A lone arginine stands at the end of an otherwise acidic helix face, beside a β-strand, on the heavy-metal-associated domain-containing protein from Actinomycetes. An antibody Fv was modelled against this surface. All structures and outcomes here were computed, and none was measured.

Target: MIETRHTVLGMVCSHCADIVGEEIGRVPGVTDVRVDIAAETVVVRADRPVPRAHIHAAVEEAGYTPGPPPPEPPATPRS

Starting Fv: VH: EVQLVESGGGLVQPGGSLRLSCAASGFTSSYRPMHWVRQAPGKGLEWVASIEPLKGTTSYADSVKGRFTISADTSKNTAYLQMNSLRAEDTAVYYCAREIAEREGNIISYSKSLYWGQGTLVTVSS VL: DIQMTQSPSSLSASVGDRVTITCRASQSDIGSVAWYQQKPGKAPKLLIYSASTLQSGVPSRFSGSRSGTDFTLTISSLQPEDFATYYCQQEYTDPLTFGQGTKVEIK

Predicted starting complex, target first:
Amino acid sequence: MIETRHTVLGMVCSHCADIVGEEIGRVPGVTDVRVDIAAETVVVRADRPVPRAHIHAAVEEAGYTPGPPPPEPPATPRS
Amino acid sequence: EVQLVESGGGLVQPGGSLRLSCAASGFTSSYRPMHWVRQAPGKGLEWVASIEPLKGTTSYADSVKGRFTISADTSKNTAYLQMNSLRAEDTAVYYCAREIAEREGNIISYSKSLYWGQGTLVTVSS
Amino acid sequence: DIQMTQSPSSLSASVGDRVTITCRASQSDIGSVAWYQQKPGKAPKLLIYSASTLQSGVPSRFSGSRSGTDFTLTISSLQPEDFATYYCQQEYTDPLTFGQGTKVEIK
Repeated sequence: MIETRHTVLGMVCSHCADIVGEEIGRVPGVTDVRVDIAAETVVVRADRPVPRAHIHAAVEEAGYTPGPPPPEPPATPRS
Repeated sequence: EVQLVESGGGLVQPGGSLRLSCAASGFTSSYRPMHWVRQAPGKGLEWVASIEPLKGTTSYADSVKGRFTISADTSKNTAYLQMNSLRAEDTAVYYCAREIAEREGNIISYSKSLYWGQGTLVTVSS
Repeated sequence: DIQMTQSPSSLSASVGDRVTITCRASQSDIGSVAWYQQKPGKAPKLLIYSASTLQSGVPSRFSGSRSGTDFTLTISSLQPEDFATYYCQQEYTDPLTFGQGTKVEIK
């Protein structure tokens, strides 16, 4: 399972999150989408790498603007 | 609390019609896809139809195309299955199922796994 | 359409046994799988999603794994409340497709 993090500008409400979540969820290989409205961040889970261009296209199809990649959160090592 | 309540099942003769309803409450989003999945007595789960309410996209199993129509009313958070030209092989418990969206504060999680209603029995018999 | 082939169709096991159920996808491009438990007269209940993530409230004796197009549900120590029918569901594309089910019976 692979996670990638993306910035989606202009999400101000849960309705925005629904539209973004539905469009990203249609991208082949995507199994889960987590939208953080306050952070303007989307975490995408997939079984294989999904090209960022595919996620960007889905964000634009939803009517929103992809932003710069968010900073990678500190690694949380778990044995 | 999340609930899906199916209604409209019953006994009908071959060639007849029924309309199933699936009322949703407590869900975070009215835009998640809704599905009808049926289970014939003693058999496994069979997907029947789906609707994605955001774009209105519908899809159907080959066994029901042309006879069944799925629809949704997002203002009522309800999905419907219009079943026409019913056949004995349509006899089943019909479940509605909704793709899960869960909210915790400002975070909303979307997955393709399903929350299920309790089902409504449709019997097609002379 | 993605076909999901479940095996075995049924099995008998004793309380405490390790039980393994396999679901094989017809395509290598499948994203992931959910696992459901269904008891007689009840709706299916979600156990595992994204192949290996345990749903909240599900006992830790349930686990899921993936190897290529093979997905596995494991019950590490079977309990009396675990006999039921189990279904896999592909989480990748429409139309949704399910395995044919595996009935787990206690000896």

Numbering runs sequentially along each chain. Binder residues are marked heavy or light, and all others belong to the target. Initially, heavy CDR-H3 paired with the strand from Val33 to Ile37, CDR-H1 and CDR-H2 faced the helix bearing Arg26, and the light chain reached Asp47 and Arg48. Each design was compared with its parent, the best design up to that point.

## Design 1

Heavy asparagine 106 went to arginine and heavy tyrosine 110 to phenylalanine. The asparagine had paired with the Ile37 backbone; the tyrosine had hydrogen-bonded to Ala17, Asp18 and Val33 and packed against Gly21 and Val35.

The predicted effect was weaker binding. The arginine traded the backbone bond for a salt bridge to Asp36, and the phenylalanine paired with Thr31 instead of Val33. Losing the hydroxyl may have let the loop slip.

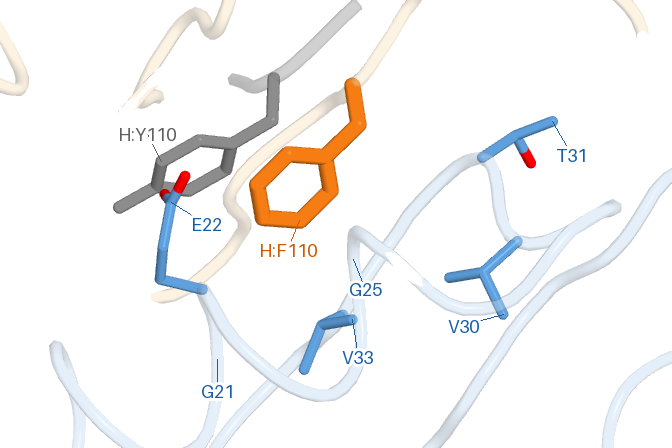
Heavy tyrosine 110 to phenylalanine near Gly21, Thr31 and Val33, with the old binder laid onto the new pose (old side chain gray, new orange, target blue). In every panel, a dashed line is a polar contact in that particular model; the discussion ignores those that don't recur across predictions.

## Design 2

Heavy tyrosine 31, which had packed against His15, became tryptophan. Light serine 50, which had grazed Asp32, became phenylalanine.

The complex was predicted to be less stable. The tryptophan only brushed Glu22, and the phenylalanine covered Thr31 and Asp32, polar residues that may poorly suit a nonpolar ring.

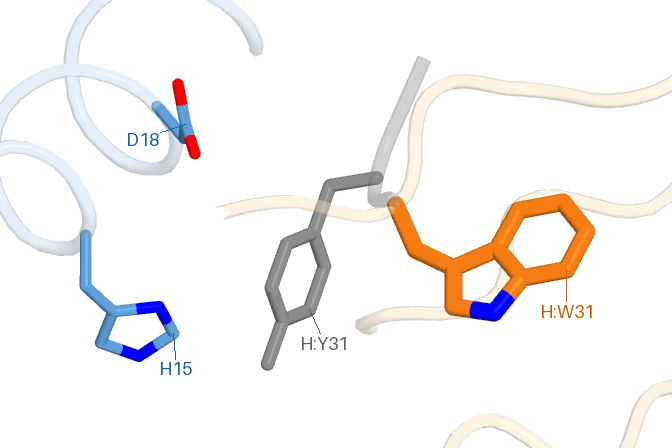
Heavy tyrosine 31 to tryptophan, with His15 and Asp18.

## Design 3

Heavy isoleucine 107, lying against Arg34 and Asp36, became valine. Light proline 95, with no lasting target contact, became isoleucine.

The modelled interaction benefited, and this became the parent. Neither position changed partners, but heavy Lys112 gained a hydrogen bond to the Gly25 backbone and light Ser50 one to Thr31. The gain may have been indirect.

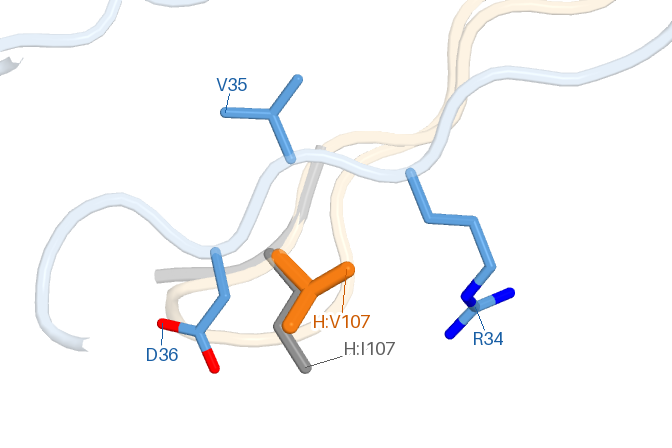
Heavy isoleucine 107 to valine, with Arg34 and Asp36.

## Design 4

Heavy serine 29 went to lysine and light serine 32 to asparagine. The first had hydrogen-bonded to Asp18; the second had touched Thr31 and bonded to Asp47.

Predicted affinity fell sharply. The lysine found no steady partner, the asparagine kept only Thr31, and neighbouring heavy residues lost packing on the helix. A long side chain may not fit at heavy 29.

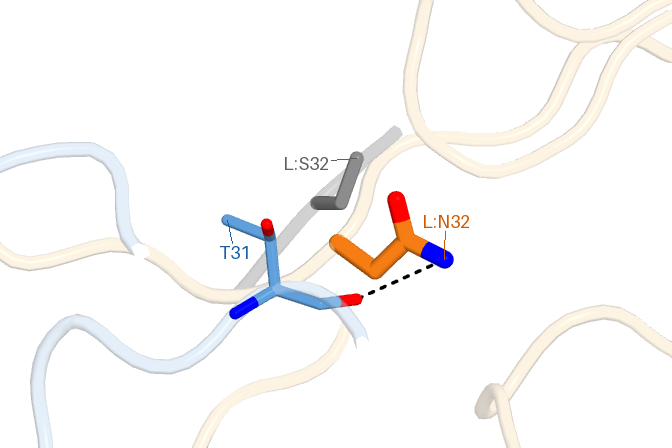
Light serine 32 to asparagine beside Thr31, with the old binder laid onto the new pose.

## Design 5

Heavy valine 107 returned to isoleucine, heavy tyrosine 110 went to histidine, heavy lysine 112 to tyrosine and light threonine 53 to valine. The heavy residues had lined the strand, with the lysine bonding to Gly25 and Thr31; the threonine had grazed Met1 and Arg45.

The computed effect was much weaker binding. No reliable pose emerged, so contacts could not explain the loss.

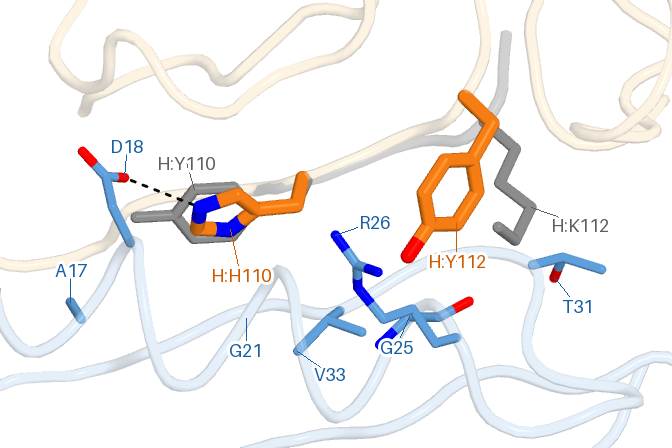
Heavy tyrosine 110 to histidine and lysine 112 to tyrosine, with Asp18, Gly25 and Val33.

## Design 6

Heavy proline 33, just touching Glu22, became valine. Light serine 32, the partner of Thr31 and Asp47, became aspartate.

The computed complex was about equally stable, and the parent stayed. The valine made no lasting contact, and the aspartate sat near the like-charged Asp47. A new backbone bond from heavy Arg32 to Glu22 may have offset the light chain's lost salt bridge to Arg48.

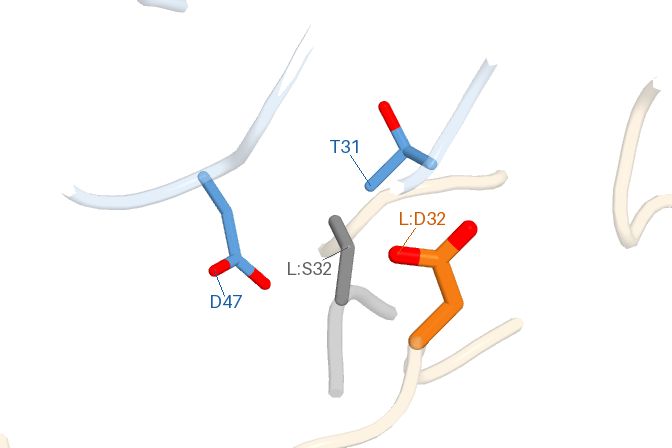
Light serine 32 to aspartate, with Thr31 and Asp47.

## Design 7

Heavy arginine 103 went to serine, heavy serine 109 to tyrosine, heavy lysine 112 to phenylalanine and light aspartate 29 to tryptophan. They had respectively grazed Ser14, bonded to Arg34, bonded to Gly25 and Thr31, and formed a salt bridge with Arg48.

The predicted interaction suffered badly. The tyrosine and phenylalanine packed without hydrogen bonds, while the serine and tryptophan held nothing. Packing apparently could not replace the polar contacts.

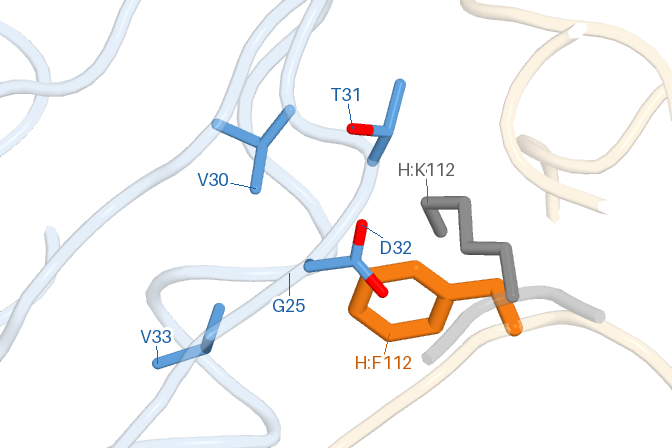
Heavy lysine 112 to phenylalanine, with Gly25, Val30 and Thr31.

## Design 8

Heavy glutamate 52 became aspartate, heavy lysine 55 arginine, heavy serine 111 threonine and light glycine 31 serine. The glutamate had sat near the like-charged Glu22, and the lysine had bridged Glu23 and Glu61; the other two had made only glancing contacts.

Predicted affinity increased, making this the parent. The aspartate formed a salt bridge with Arg26, while the arginine kept Glu23 and packed against Arg26. The threonine and serine remained peripheral. The shorter acid plausibly avoided repulsion from Glu22, though no substitution was isolated.

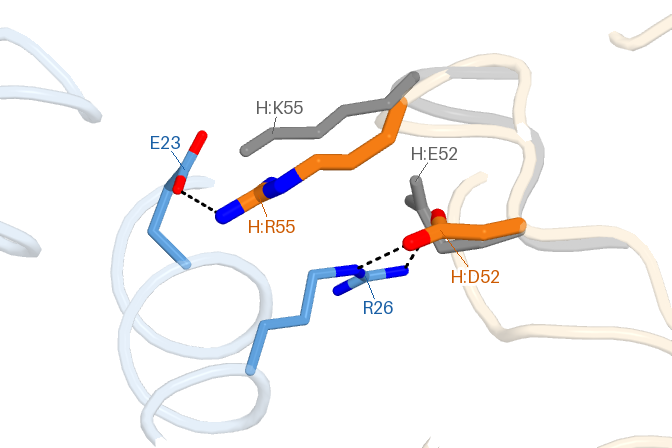
Heavy lysine 55 to arginine and glutamate 52 to aspartate near Glu23 and Arg26, with the old binder laid onto the new pose.

## Design 9

In the heavy chain, serine 29 went to arginine, tyrosine 31 to phenylalanine, leucine 54 to methionine and asparagine 106 to serine. The first three had covered the helix from Asp18 to Arg26; the asparagine had held Ile37 and Ala38.

Binding was predicted to become much weaker. The arginine bridged to Asp18 and the serine bonded to Asp36, but the phenylalanine barely reached the helix and the methionine left Glu23 and Arg26. A looser fit on the helix probably outweighed the new bonds.

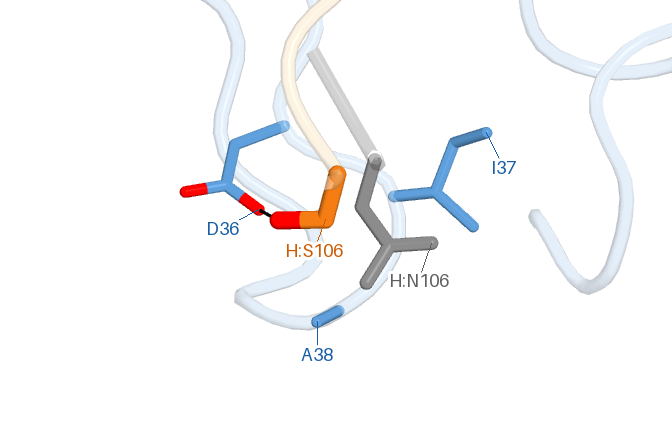
Heavy asparagine 106 to serine, with Asp36, Ile37 and Ala38.

## Design 10

Heavy aspartate 52, paired with Arg26, returned to glutamate. Heavy arginine 103, which had brushed Ser14 and Ile37, became lysine.

The complex was modelled as less stable, and the lysine made no steady contact. The glutamate kept the salt bridge but again approached Glu22, and CDR-H1 lost two hydrogen bonds. This supported a preference for the shorter acid.

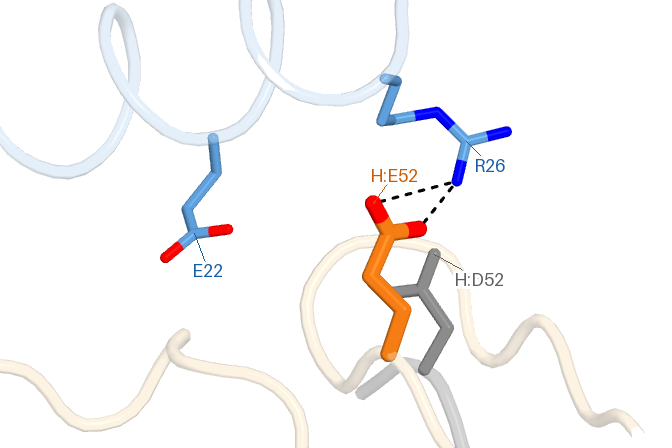
Heavy aspartate 52 to glutamate, with Glu22 and Arg26.

## Design 11

Heavy serine 109, which had grazed Val33 and Arg34, became glutamate. Light serine 50, hydrogen-bonded to Asp32, became glutamine.

The predicted interaction benefited, and this became the parent. The glutamate formed a salt bridge with Arg34 despite lying near Asp32. The glutamine packed against Met1 and Asp32 and bonded to Thr31. Longer polar side chains seemed to reach partners that the serines could not fully engage.

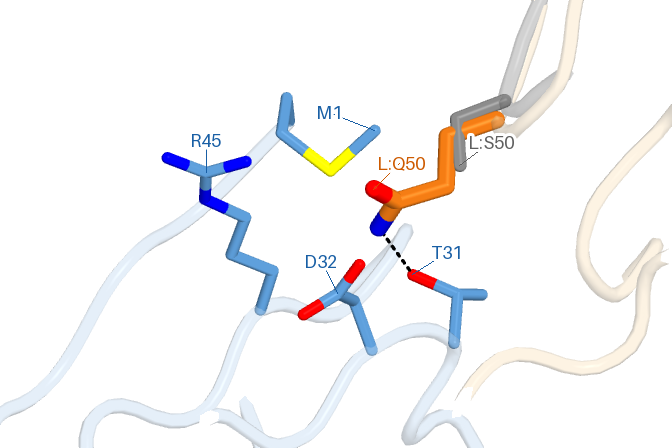
Light serine 50 to glutamine, with Met1, Thr31 and Asp32.

## Design 12

Heavy serine 29 and heavy tyrosine 110 both went to histidine, light serine 32 to tyrosine and light glutamine 50 to threonine. The heavy pair had contacted Asp18 and Glu22, and the light pair Thr31.

Predicted affinity dropped steeply. The model gave no dependable arrangement, leaving the cause unresolved.

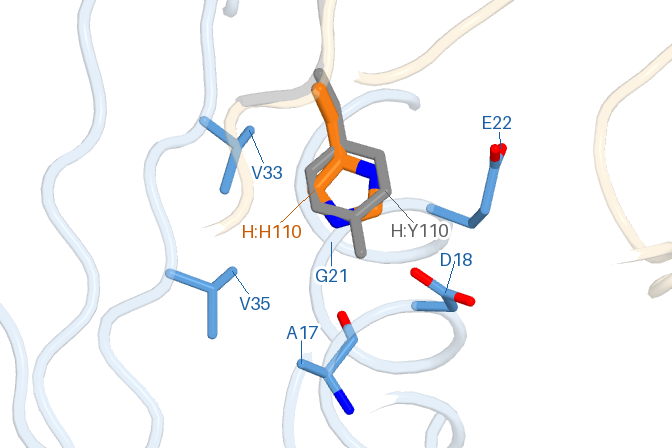
Heavy tyrosine 110 to histidine, with Asp18, Gly21 and Val33.

## Design 13

Heavy leucine 54, which had packed against Glu22, Glu23 and Arg26, became isoleucine. Heavy tyrosine 110, lodged between helix and strand, became arginine.

The predicted effect was far weaker binding, with no trustworthy pose. Although arginine might seem to suit nearby Asp18, it presumably could not replace a flat ring over Gly21.

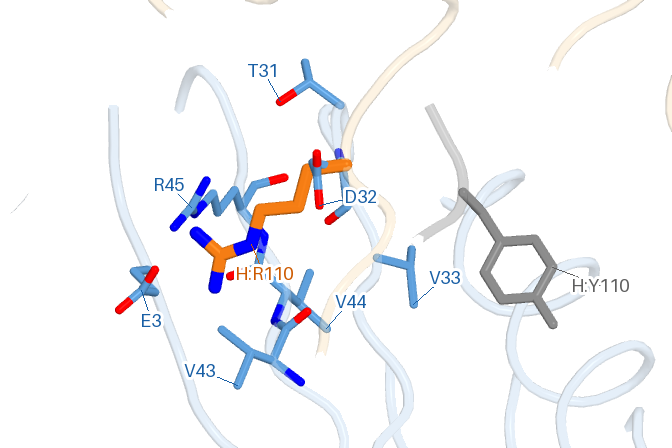
Heavy tyrosine 110 to arginine, with Asp32, Val33 and Arg45, the variant laid onto the parent's pose.

## Design 14

Heavy leucine 54 went to lysine and light glutamine 50 to serine. The leucine had rested on the helix, and the glutamine on Met1, Thr31 and Asp32.

The complex was predicted to be much less stable. The lysine only skimmed Glu23, Arg26 and Glu61, the serine kept just Asp32, and CDR-H1 lost packing. Heavy 54 appeared to need shape more than charge.

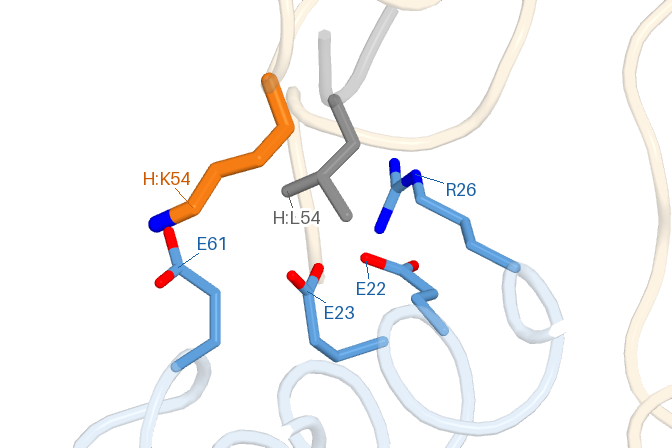
Heavy leucine 54 to lysine, with Glu23, Arg26 and Glu61.

## Design 15

Heavy leucine 54 became glycine, heavy tyrosine 110 leucine, light aspartate 29 valine and light isoleucine 30 phenylalanine. The heavy pair had both packed on the helix; the light pair had grazed Arg48 and Asp47.

The computed interaction suffered greatly. The glycine scarcely reached Arg26, and the leucine lost the bonds to Ala17 and Asp18. The valine brushed Asp47, and the phenylalanine packed against Asp47 and Arg48, evidently too little to compensate.

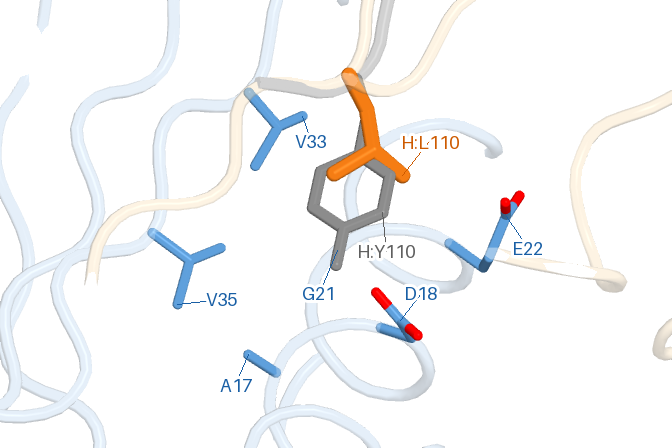
Heavy tyrosine 110 to leucine, with Asp18, Gly21 and Glu22.

## Design 16

Heavy proline 33 went to aspartate, heavy asparagine 106 to tryptophan, light tyrosine 49 to asparagine and light glutamine 50 to histidine. The proline had grazed the helix and the tyrosine the strand; the asparagine had bonded to Ile37 and the glutamine to Thr31.

Expected affinity decreased sharply. The tryptophan kept the backbone bond, the new asparagine lost contact, and the histidine bonded to Asp32 instead. The aspartate bridged to Arg26 but approached Glu22, possibly unsettling CDR-H1, which lost two hydrogen bonds.

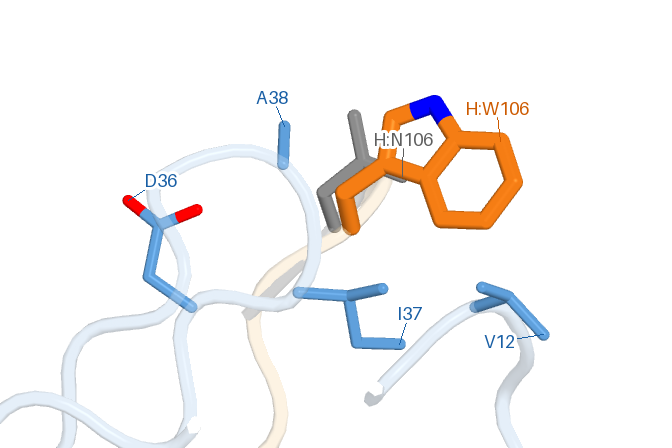
Heavy asparagine 106 to tryptophan, with Ile37 and Ala38.

## Design 17

Heavy asparagine 106 became valine, heavy tyrosine 110 asparagine, light aspartate 29 glutamine and light serine 31 histidine. The heavy pair had bonded to Ile37 and Val33, the aspartate had brushed Arg48, and the serine's backbone had bonded to Asp47.

The expected effect was much weaker binding. The pose was too uncertain to interpret, as in several earlier designs lacking heavy Tyr110.

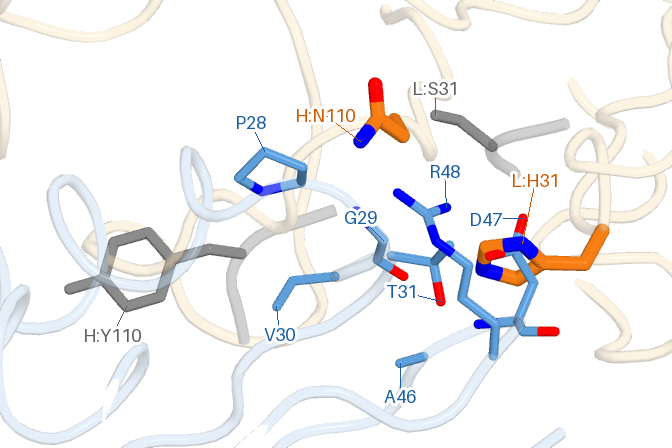
Heavy tyrosine 110 to asparagine and light serine 31 to histidine, with Thr31, Asp47 and Arg48, the variant laid onto the parent's pose.

## Design 18

Heavy asparagine 106, the partner of Ile37 and Ala38, went to phenylalanine. Heavy tyrosine 110, bonded to Ala17, Asp18 and Val33, went to leucine.

The modelled complex was less stable. Both backbone pairings survived, but the leucine packed only on Gly21 and Glu22 and could not bond to the helix. A new salt bridge from heavy Arg103 to Asp18 apparently fell short of replacing the hydroxyl.

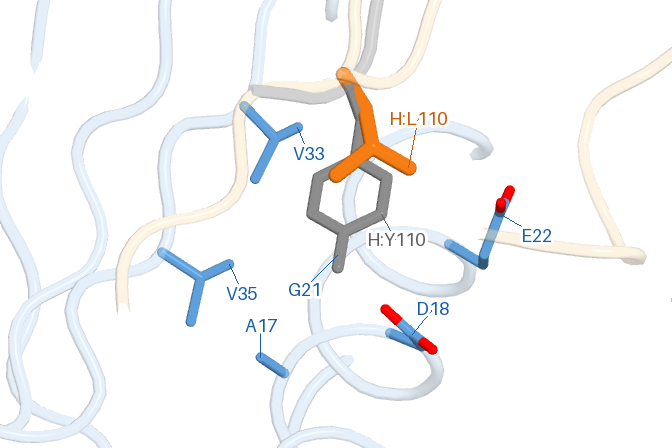
Heavy tyrosine 110 to leucine, with Ala17, Asp18 and Val33.

## The resulting binder

Design 11 was the best overall, carrying the substitutions of designs 3, 8 and 11. It was predicted to bind far better than the starting Fv, with a confidently modelled interface.

Final Fv: VH: EVQLVESGGGLVQPGGSLRLSCAASGFTSSYRPMHWVRQAPGKGLEWVASIDPLRGTTSYADSVKGRFTISADTSKNTAYLQMNSLRAEDTAVYYCAREIAEREGNVIEYTKSLYWGQGTLVTVSS VL: DIQMTQSPSSLSASVGDRVTITCRASQSDISSVAWYQQKPGKAPKLLIYQASTLQSGVPSRFSGSRSGTDFTLTISSLQPEDFATYYCQQEYTDILTFGQGTKVEIK

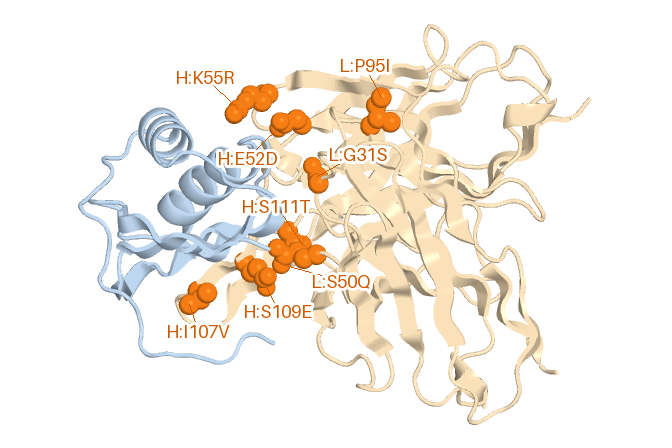
The final complex, with the target pale blue, the binder pale orange and side chains that differ from the start as orange spheres.

The predictions favored a CDR-H3 paired with the target strand through the backbones of heavy 106, 108 and 110. Heavy 110 suited tyrosine, whose ring lay over Gly21 and whose hydroxyl could reach Ala17 and Asp18. Every design replacing it fared worse, although each also carried other substitutions.

Along the helix, the models preferred small, polar heavy Ser29, heavy Tyr31 and Leu54 for packing, short heavy Asp52 for Arg26, and heavy Arg55 for Glu23. Along the strand, they favored heavy Glu109 opposite Arg34 and a long, neutral, polar light Gln50 against Thr31 and Asp32.

They disfavored bulky residues at heavy 29, acids reaching toward Glu22, and aromatic rings in place of polar contacts such as those of heavy Lys112. New salt bridges did not rescue designs that lost their fit on the helix.